# Substitutions in a minibinder against a DUF7344 domain-containing protein

The target was a DUF7344 domain-containing protein from Halobacteria.

Target sequence: MEARTKSEMNEIFTLLRHPYRRYVLYHLIRESETVDFDTLTASLANWDADQPEESQTINSTTIEVQLRHMHLPKLADAGLITFAQDGQSIQLDGINGLSQFIDQAARIDGHAPPAAGD

Starting minibinder sequence: PPTRRERARDRALVRIGLREIAAAGTPEERERARRRAEALAERMASPVVRYAFLSMADILLAKLDKGRTFTLEQADEITEGFVP

Here is the predicted structure of the unmutated complex.
Amino acid sequence: MEARTKSEMNEIFTLLRHPYRRYVLYHLIRESETVDFDTLTASLANWDADQPEESQTINSTTIEVQLRHMHLPKLADAGLITFAQDGQSIQLDGINGLSQFIDQAARIDGHAPPAAGD
Amino acid sequence: PPTRRERARDRALVRIGLREIAAAGTPEERERARRRAEALAERMASPVVRYAFLSMADILLAKLDKGRTFTLEQADEITEGFVP
């Protein structure tokens, strides 16, 4: 298993300054390691609208464009996700050593953990 | 690679920084907490811990600026996660 360098870790944390890129990892780590684009887009839109500090409504089409053309390519380039062969979904990849940080950030960012029969 | 002693010191620095952020109730106090977090990060032995701590500090301070709350207990819980 290959360890990441200091430079690579710095790049990853720089990417995680954007909340949408953080949400993608929250979903993949805490809900499902594979997700289709439409489900991810809808889930992110709901999470984004539920943030109390967000005062504006963002439609899912705008989020889909950002995810497809900016955020997901950047996460893939950093080795954190891969695009599935079906062309409709993404998969978690290369997260070794980061999952505890992402889980803790998710708690602060208001990401609800998967239902456990509450 | 950081020693066991260096990891313990880094964790103590993280705890101080996150607790100061949690206690920052005004914009001025949050700016001071940000500067303190940067100073604490410079003293950390592990670059990975430094980057993770600064990223966490940015997230927390942004949430506090927007009116969210963050407790000392949450700060301590997050700090324990920096010790994998």

All complexes described here were modeled, and the binding outcomes are predictions drawn from those models rather than measurements.

## The target-facing side of helix 3

In round 1, the binder's Ala52 to Val variant showed poorer predicted binding and was dropped. Ala52, in helix 3, had rested against target Phe13 and Phe101. The variant could not be placed reliably on the target, but valine's branched side chain may have been too bulky for the space beside these rings.

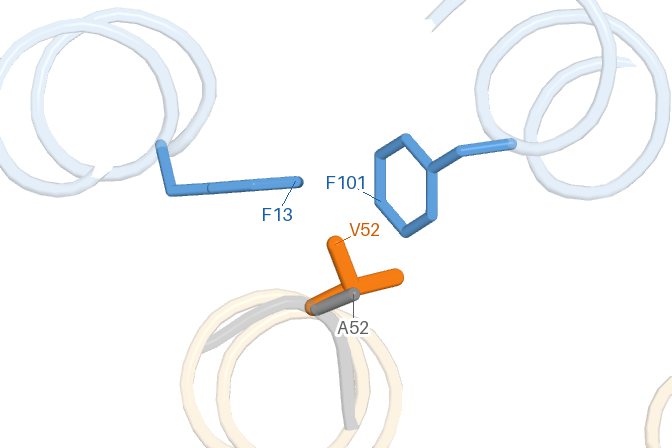
Ala52 to Val, overlaid on the earlier pose, with the old side chain in gray, the new one in orange and target Phe13 and Phe101 in blue. In every panel, a dashed line is a polar contact in that particular model; the text counts only contacts that most of the models share.

Round 2 changed binder Met56 to Gln, and predicted affinity fell sharply relative to the running best. The methionine had lain across target Phe101, Gln104, Ala105 and Ile108, and no dependable complex emerged without it. Glutamine has a similar length, so its polar amide was the likely mismatch with this largely nonpolar patch.

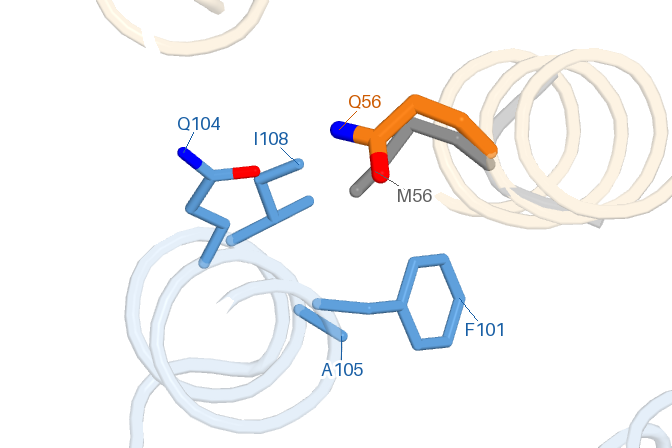
Met56 to Gln, overlaid on the earlier pose, with target Phe101, Gln104, Ala105 and Ile108.

Next to the running best, the round 3 binder, carrying Asp58 to Leu and Lys66 to Ser, was predicted to bind worse. Asp58 had grazed target Arg17, and Lys66 had leaned on target Glu53. Both substitutions removed a charge near an opposite one, which plausibly weakened attraction. Their effects could not be separated, and the variant's placement was uncertain.

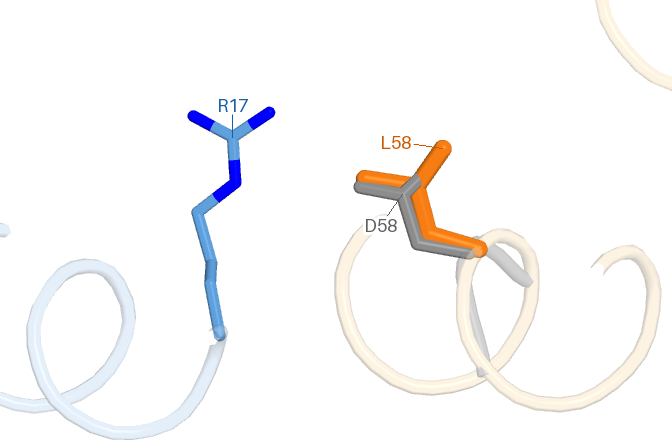
Asp58 to Leu, overlaid on the earlier pose, with target Arg17.

In round 4, the binder's Ile59 to Asn variant showed much poorer predicted binding. Ile59 had packed against target Arg22, whose side chain offers a hydrocarbon stalk as well as a charge. The shorter, polar asparagine probably could not replace that packing, although the model was too uncertain to show its contacts.

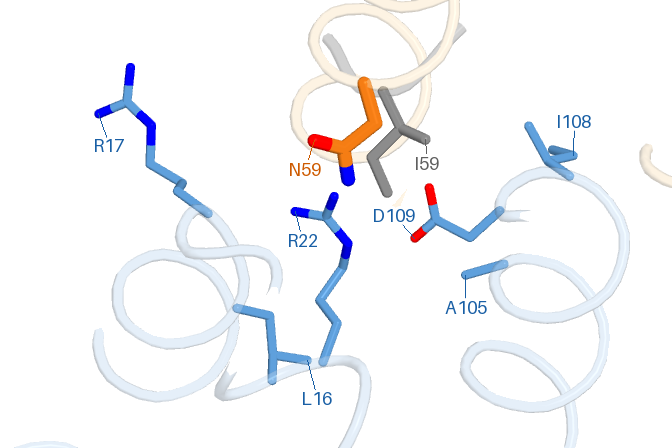
Ile59 to Asn, overlaid on the earlier pose, with target residues including Leu16, Arg22 and Ala105.

Round 5 changed binder Ile59 to Arg, and computed affinity again dropped steeply relative to the running best. No trustworthy arrangement of the two chains was found. A long, positive side chain in place of compact isoleucine may have both crowded and repelled target Arg22. The starting design remained the running best.

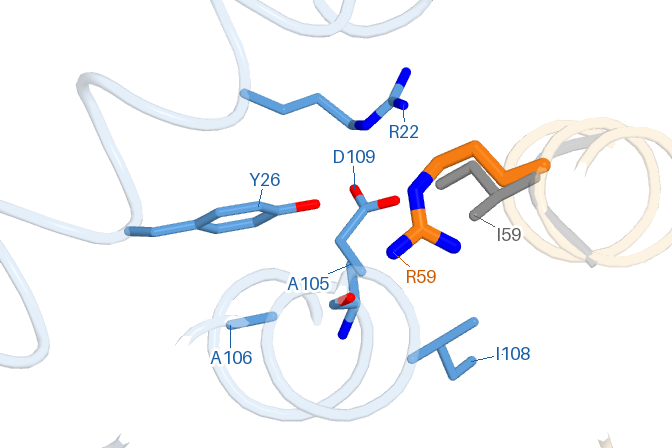
Ile59 to Arg, overlaid on the earlier pose, with target residues including Arg22, Tyr26 and Asp109.

## Helix 4, the C terminus and neighboring helix 3

Compared with the running best, the binder's Phe82 to Leu variant in round 6 was predicted to bind better, and it was carried forward. Phe82, in helix 4, had only brushed target Gln104, whereas leucine settled against target Phe101, suggesting that the smaller hydrophobic side chain fitted more easily. Elsewhere, binder Asp58 gained a salt bridge to target Arg17.

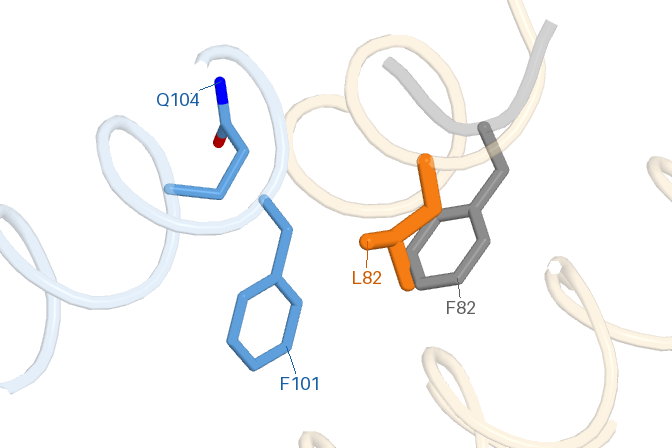
Phe82 to Leu, with target Phe101 and Gln104.

In round 7, a binder combining Glu77 to Lys and Leu82 to His showed far poorer predicted binding and was discarded. Glu77 had lightly touched target Gln104, while lysine found no lasting partner. Histidine lay against target Gln104 instead of Phe101. Target Ile108 also lost a backbone hydrogen bond from binder Arg68 and packing from binder Phe70. Reduced hydrophobic contact was a plausible cause, but neither substitution was tested alone.

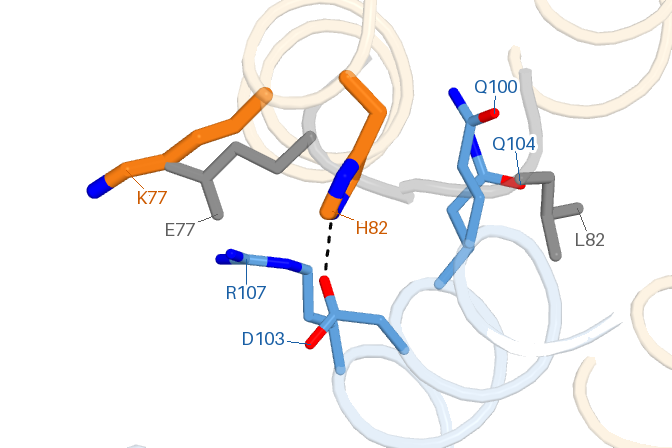
Leu82 to His and Glu77 to Lys, with the earlier binder overlaid on the new pose beside target Gln100, Asp103, Gln104 and Arg107.

Round 8 changed binder Ile59 to Trp in helix 3, and predicted affinity decreased greatly relative to the running best. No reliable complex showed what replaced isoleucine's contact with target Arg22. Since tryptophan is largely nonpolar, the result suggested that size and shape mattered here along with hydrophobicity. Isoleucine stayed.

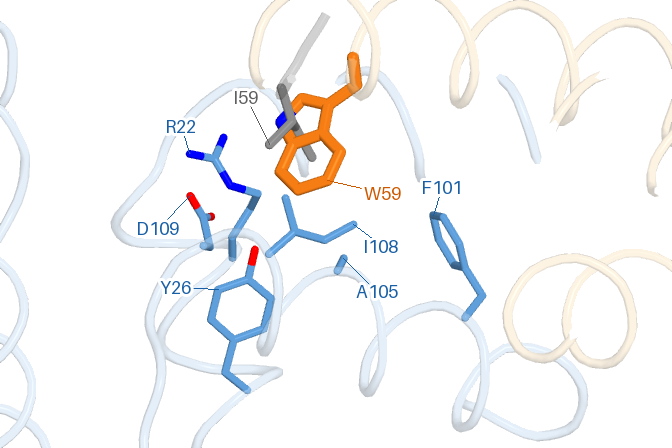
Ile59 to Trp, with target residues including Arg22, Tyr26 and Phe101.

Next to the running best, the binder's Glu77 to Asp variant in round 9 was predicted to bind about equally well, and it was not adopted. Both acids merely skimmed target Gln104. Shortening this peripheral helix 4 side chain while keeping its charge apparently mattered little.

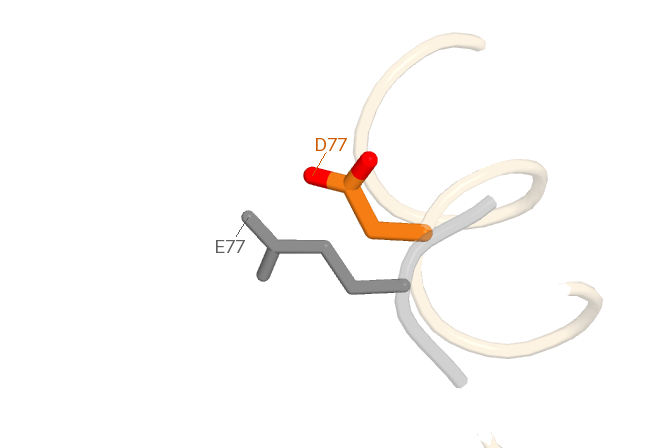
Glu77 to Asp, with no target residue near enough to be drawn.

In round 10, the binder's Pro84 to Tyr variant showed poorer predicted binding and was set aside. Proline, the last residue of the chain, had sat against target Gln100, whereas tyrosine made only glancing contact with it. The compact proline ring may have suited this spot better than a larger, more mobile side chain.

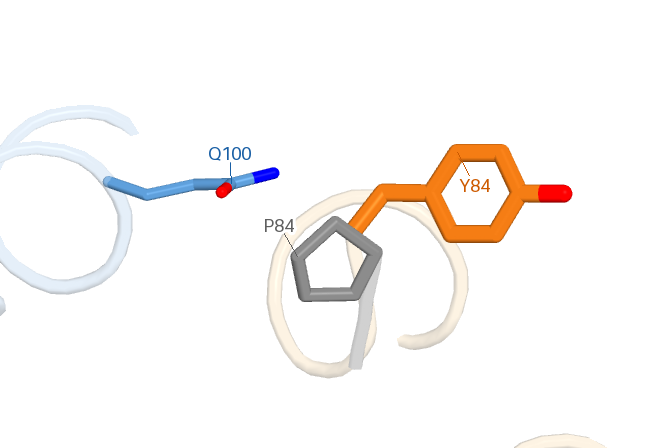
Pro84 to Tyr, with target Gln100.

Round 11 changed binder Leu82 to Asn, and modeled affinity fell far below that of the running best. Leucine had covered part of target Phe101, and the variant had no well-defined position on the target. A polar amide was probably a poor partner for that ring despite its similar size. Leucine was retained.

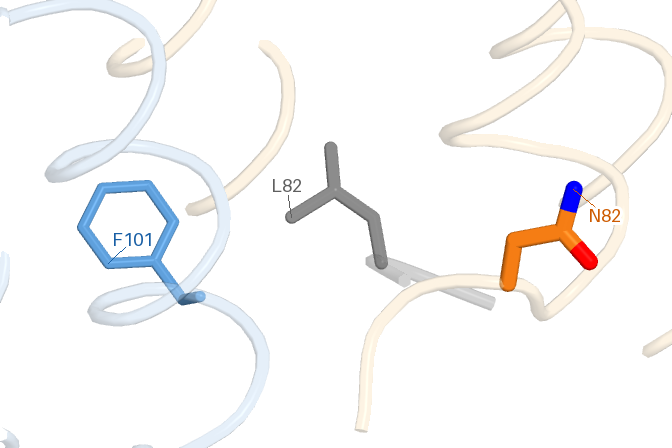
Leu82 to Asn, overlaid on the earlier pose, with target Phe101.

## Helix 3 from end to end

Against the running best, the round 12 binder, with Pro47 to Tyr and Ser55 to Thr, was predicted to bind better, and both substitutions were kept. Tyrosine preserved proline's contact with target Lys6. Serine had touched target Phe13 and Phe101, while threonine in this model engaged only Phe101. Both new side chains offered more nonpolar surface, but the contacts did not explain the gain or assign it to either.

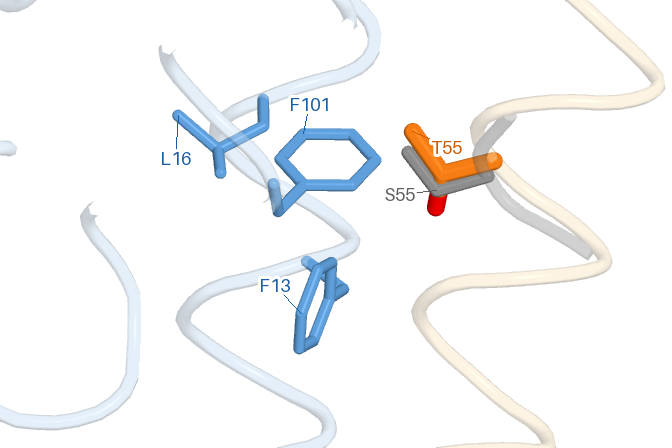
Ser55 to Thr, with target Phe13, Leu16 and Phe101.

In round 13, a binder pairing Ile59 to Lys with Gly81 to Asp showed much poorer predicted binding and was rejected. Ile59 had adjoined target Arg22, and Gly81 in helix 4 had faintly contacted target Gln100 and Gln104. The new contacts could not be established. Losing isoleucine would fit the earlier results at position 59, although the aspartate may also have contributed.

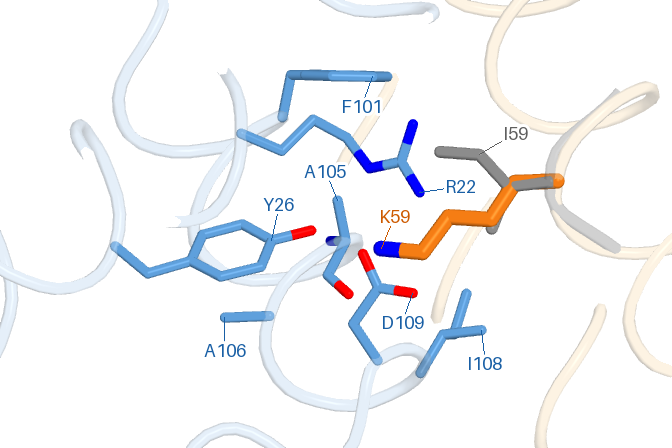
Ile59 to Lys, overlaid on the earlier pose, with target residues including Arg22, Phe101 and Asp109.

Round 14 changed binder Ala52 to Ser, and predicted affinity increased, making this variant the running best. Serine stayed against target Phe13 and Phe101, presumably being small enough to fit where valine had not. Binder Ile59 gained contact with target Phe101, binder Leu82 reached target Gln104, and binder Lys66 formed a salt bridge with target Glu54, while binder Met56 left target Ile108. The benefit may therefore have come from a wider resettling of the interface.

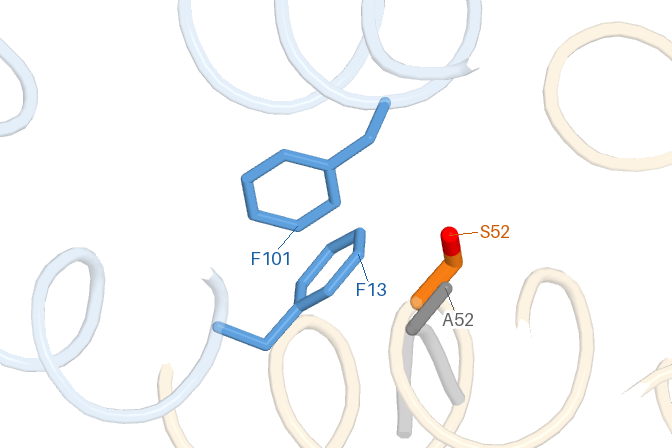
Ala52 to Ser, with target Phe13 and Phe101.

Next to the running best, the binder's Lys63 to Met variant in round 15 was predicted to bind far worse and was dropped. Lysine had formed salt bridges with target Glu53 and Asp109 and lain along target Ile108, whereas methionine scarcely reached Ile108. The missing positive charge was the likeliest cause.

The binder also lost a hydrogen bond from Tyr47 to the backbone of target Arg4, the Ile59 contact with target Phe101 and the Lys66 bridge to target Glu54. New contacts from binder Met56 to target Ile108 and from binder Lys66 to target Pro52 evidently did not compensate.

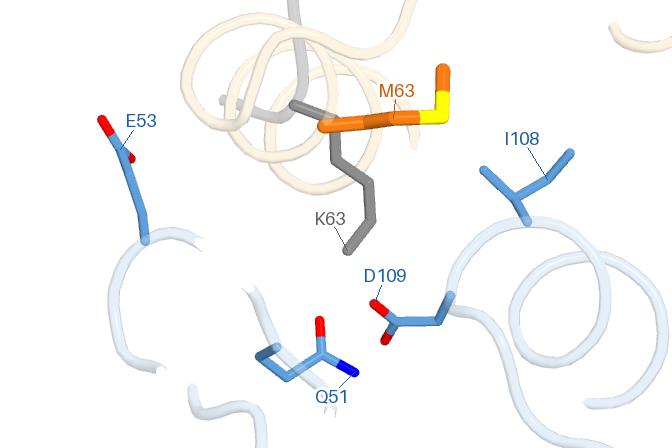
Lys63 to Met, with target Gln51, Glu53, Ile108 and Asp109.

In round 16, the binder's Leu60 to Ile variant showed essentially unchanged predicted binding, so leucine stayed. Both isomers met target Ile108, suggesting that either shape served. Binder Arg68 exchanged its hydrogen bond to that residue's backbone for a salt bridge with target Glu53, and binder Lys66 lost its bridge to target Glu54.

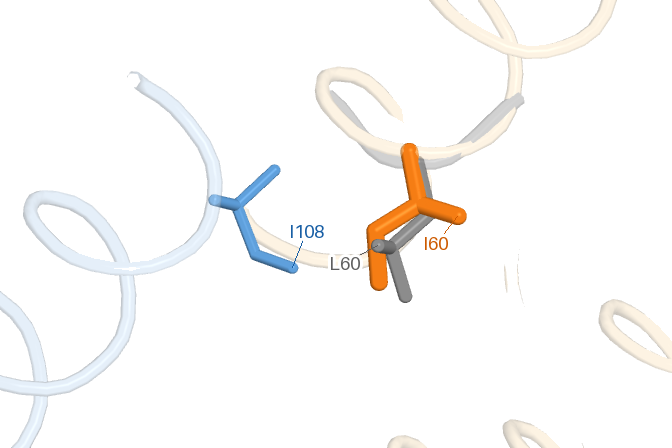
Leu60 to Ile, with target Ile108.

Round 17 changed binder Tyr47 to Phe, and predicted affinity roughly matched that of the running best, which was retained. Phenylalanine kept the ring's contacts with target Thr5, Lys6 and Met9 but lacked the hydrogen bond to the backbone of target Arg4. That bond thus appeared to add little.

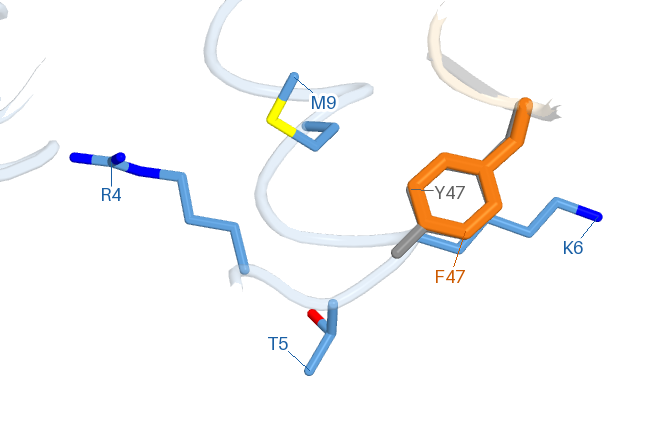
Tyr47 to Phe, with target Arg4, Thr5, Lys6 and Met9.

## The interface as a whole

The best design overall came from round 14 and carried Pro47 to Tyr, Ala52 to Ser, Ser55 to Thr and Phe82 to Leu. It was predicted to bind far better than the starting design, and its interface was modeled with confidence.

Final minibinder sequence: PPTRRERARDRALVRIGLREIAAAGTPEERERARRRAEALAERMASYVVRYSFLTMADILLAKLDKGRTFTLEQADEITEGLVP

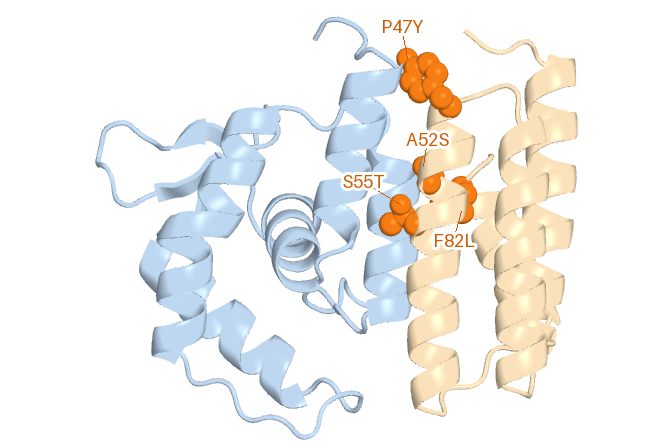
The final complex, with the target in pale blue, the binder in pale orange and side chains that differ from the start as orange spheres.

The predictions favored a binder whose helix 3, supported by helix 4, fitted closely over target Phe13, Phe101, Ala105 and Ile108. On the binder, this meant a small residue at position 52, preferably serine, with methionine at 56, isoleucine at 59 and leucine at 82. Leucine or isoleucine served at 60, and tyrosine or phenylalanine at 47, although the gain from an aromatic ring there was seen only together with Thr55. Binder Val48 and Tyr51 covered the target's N-terminal helix but were never varied.

Around this core, the predictions favored complementary charges, especially binder Lys63 beside target Glu53 and Asp109. Binder Asp58 and Lys66, tested only as a pair, faced target Arg17 and Glu54, respectively. The changes to avoid, by these predictions, were branching at binder position 52, a polar amide at 56, polar, positive or oversized residues at 59, loss of the charge at 63, polar residues at 82 and tyrosine in place of the terminal proline.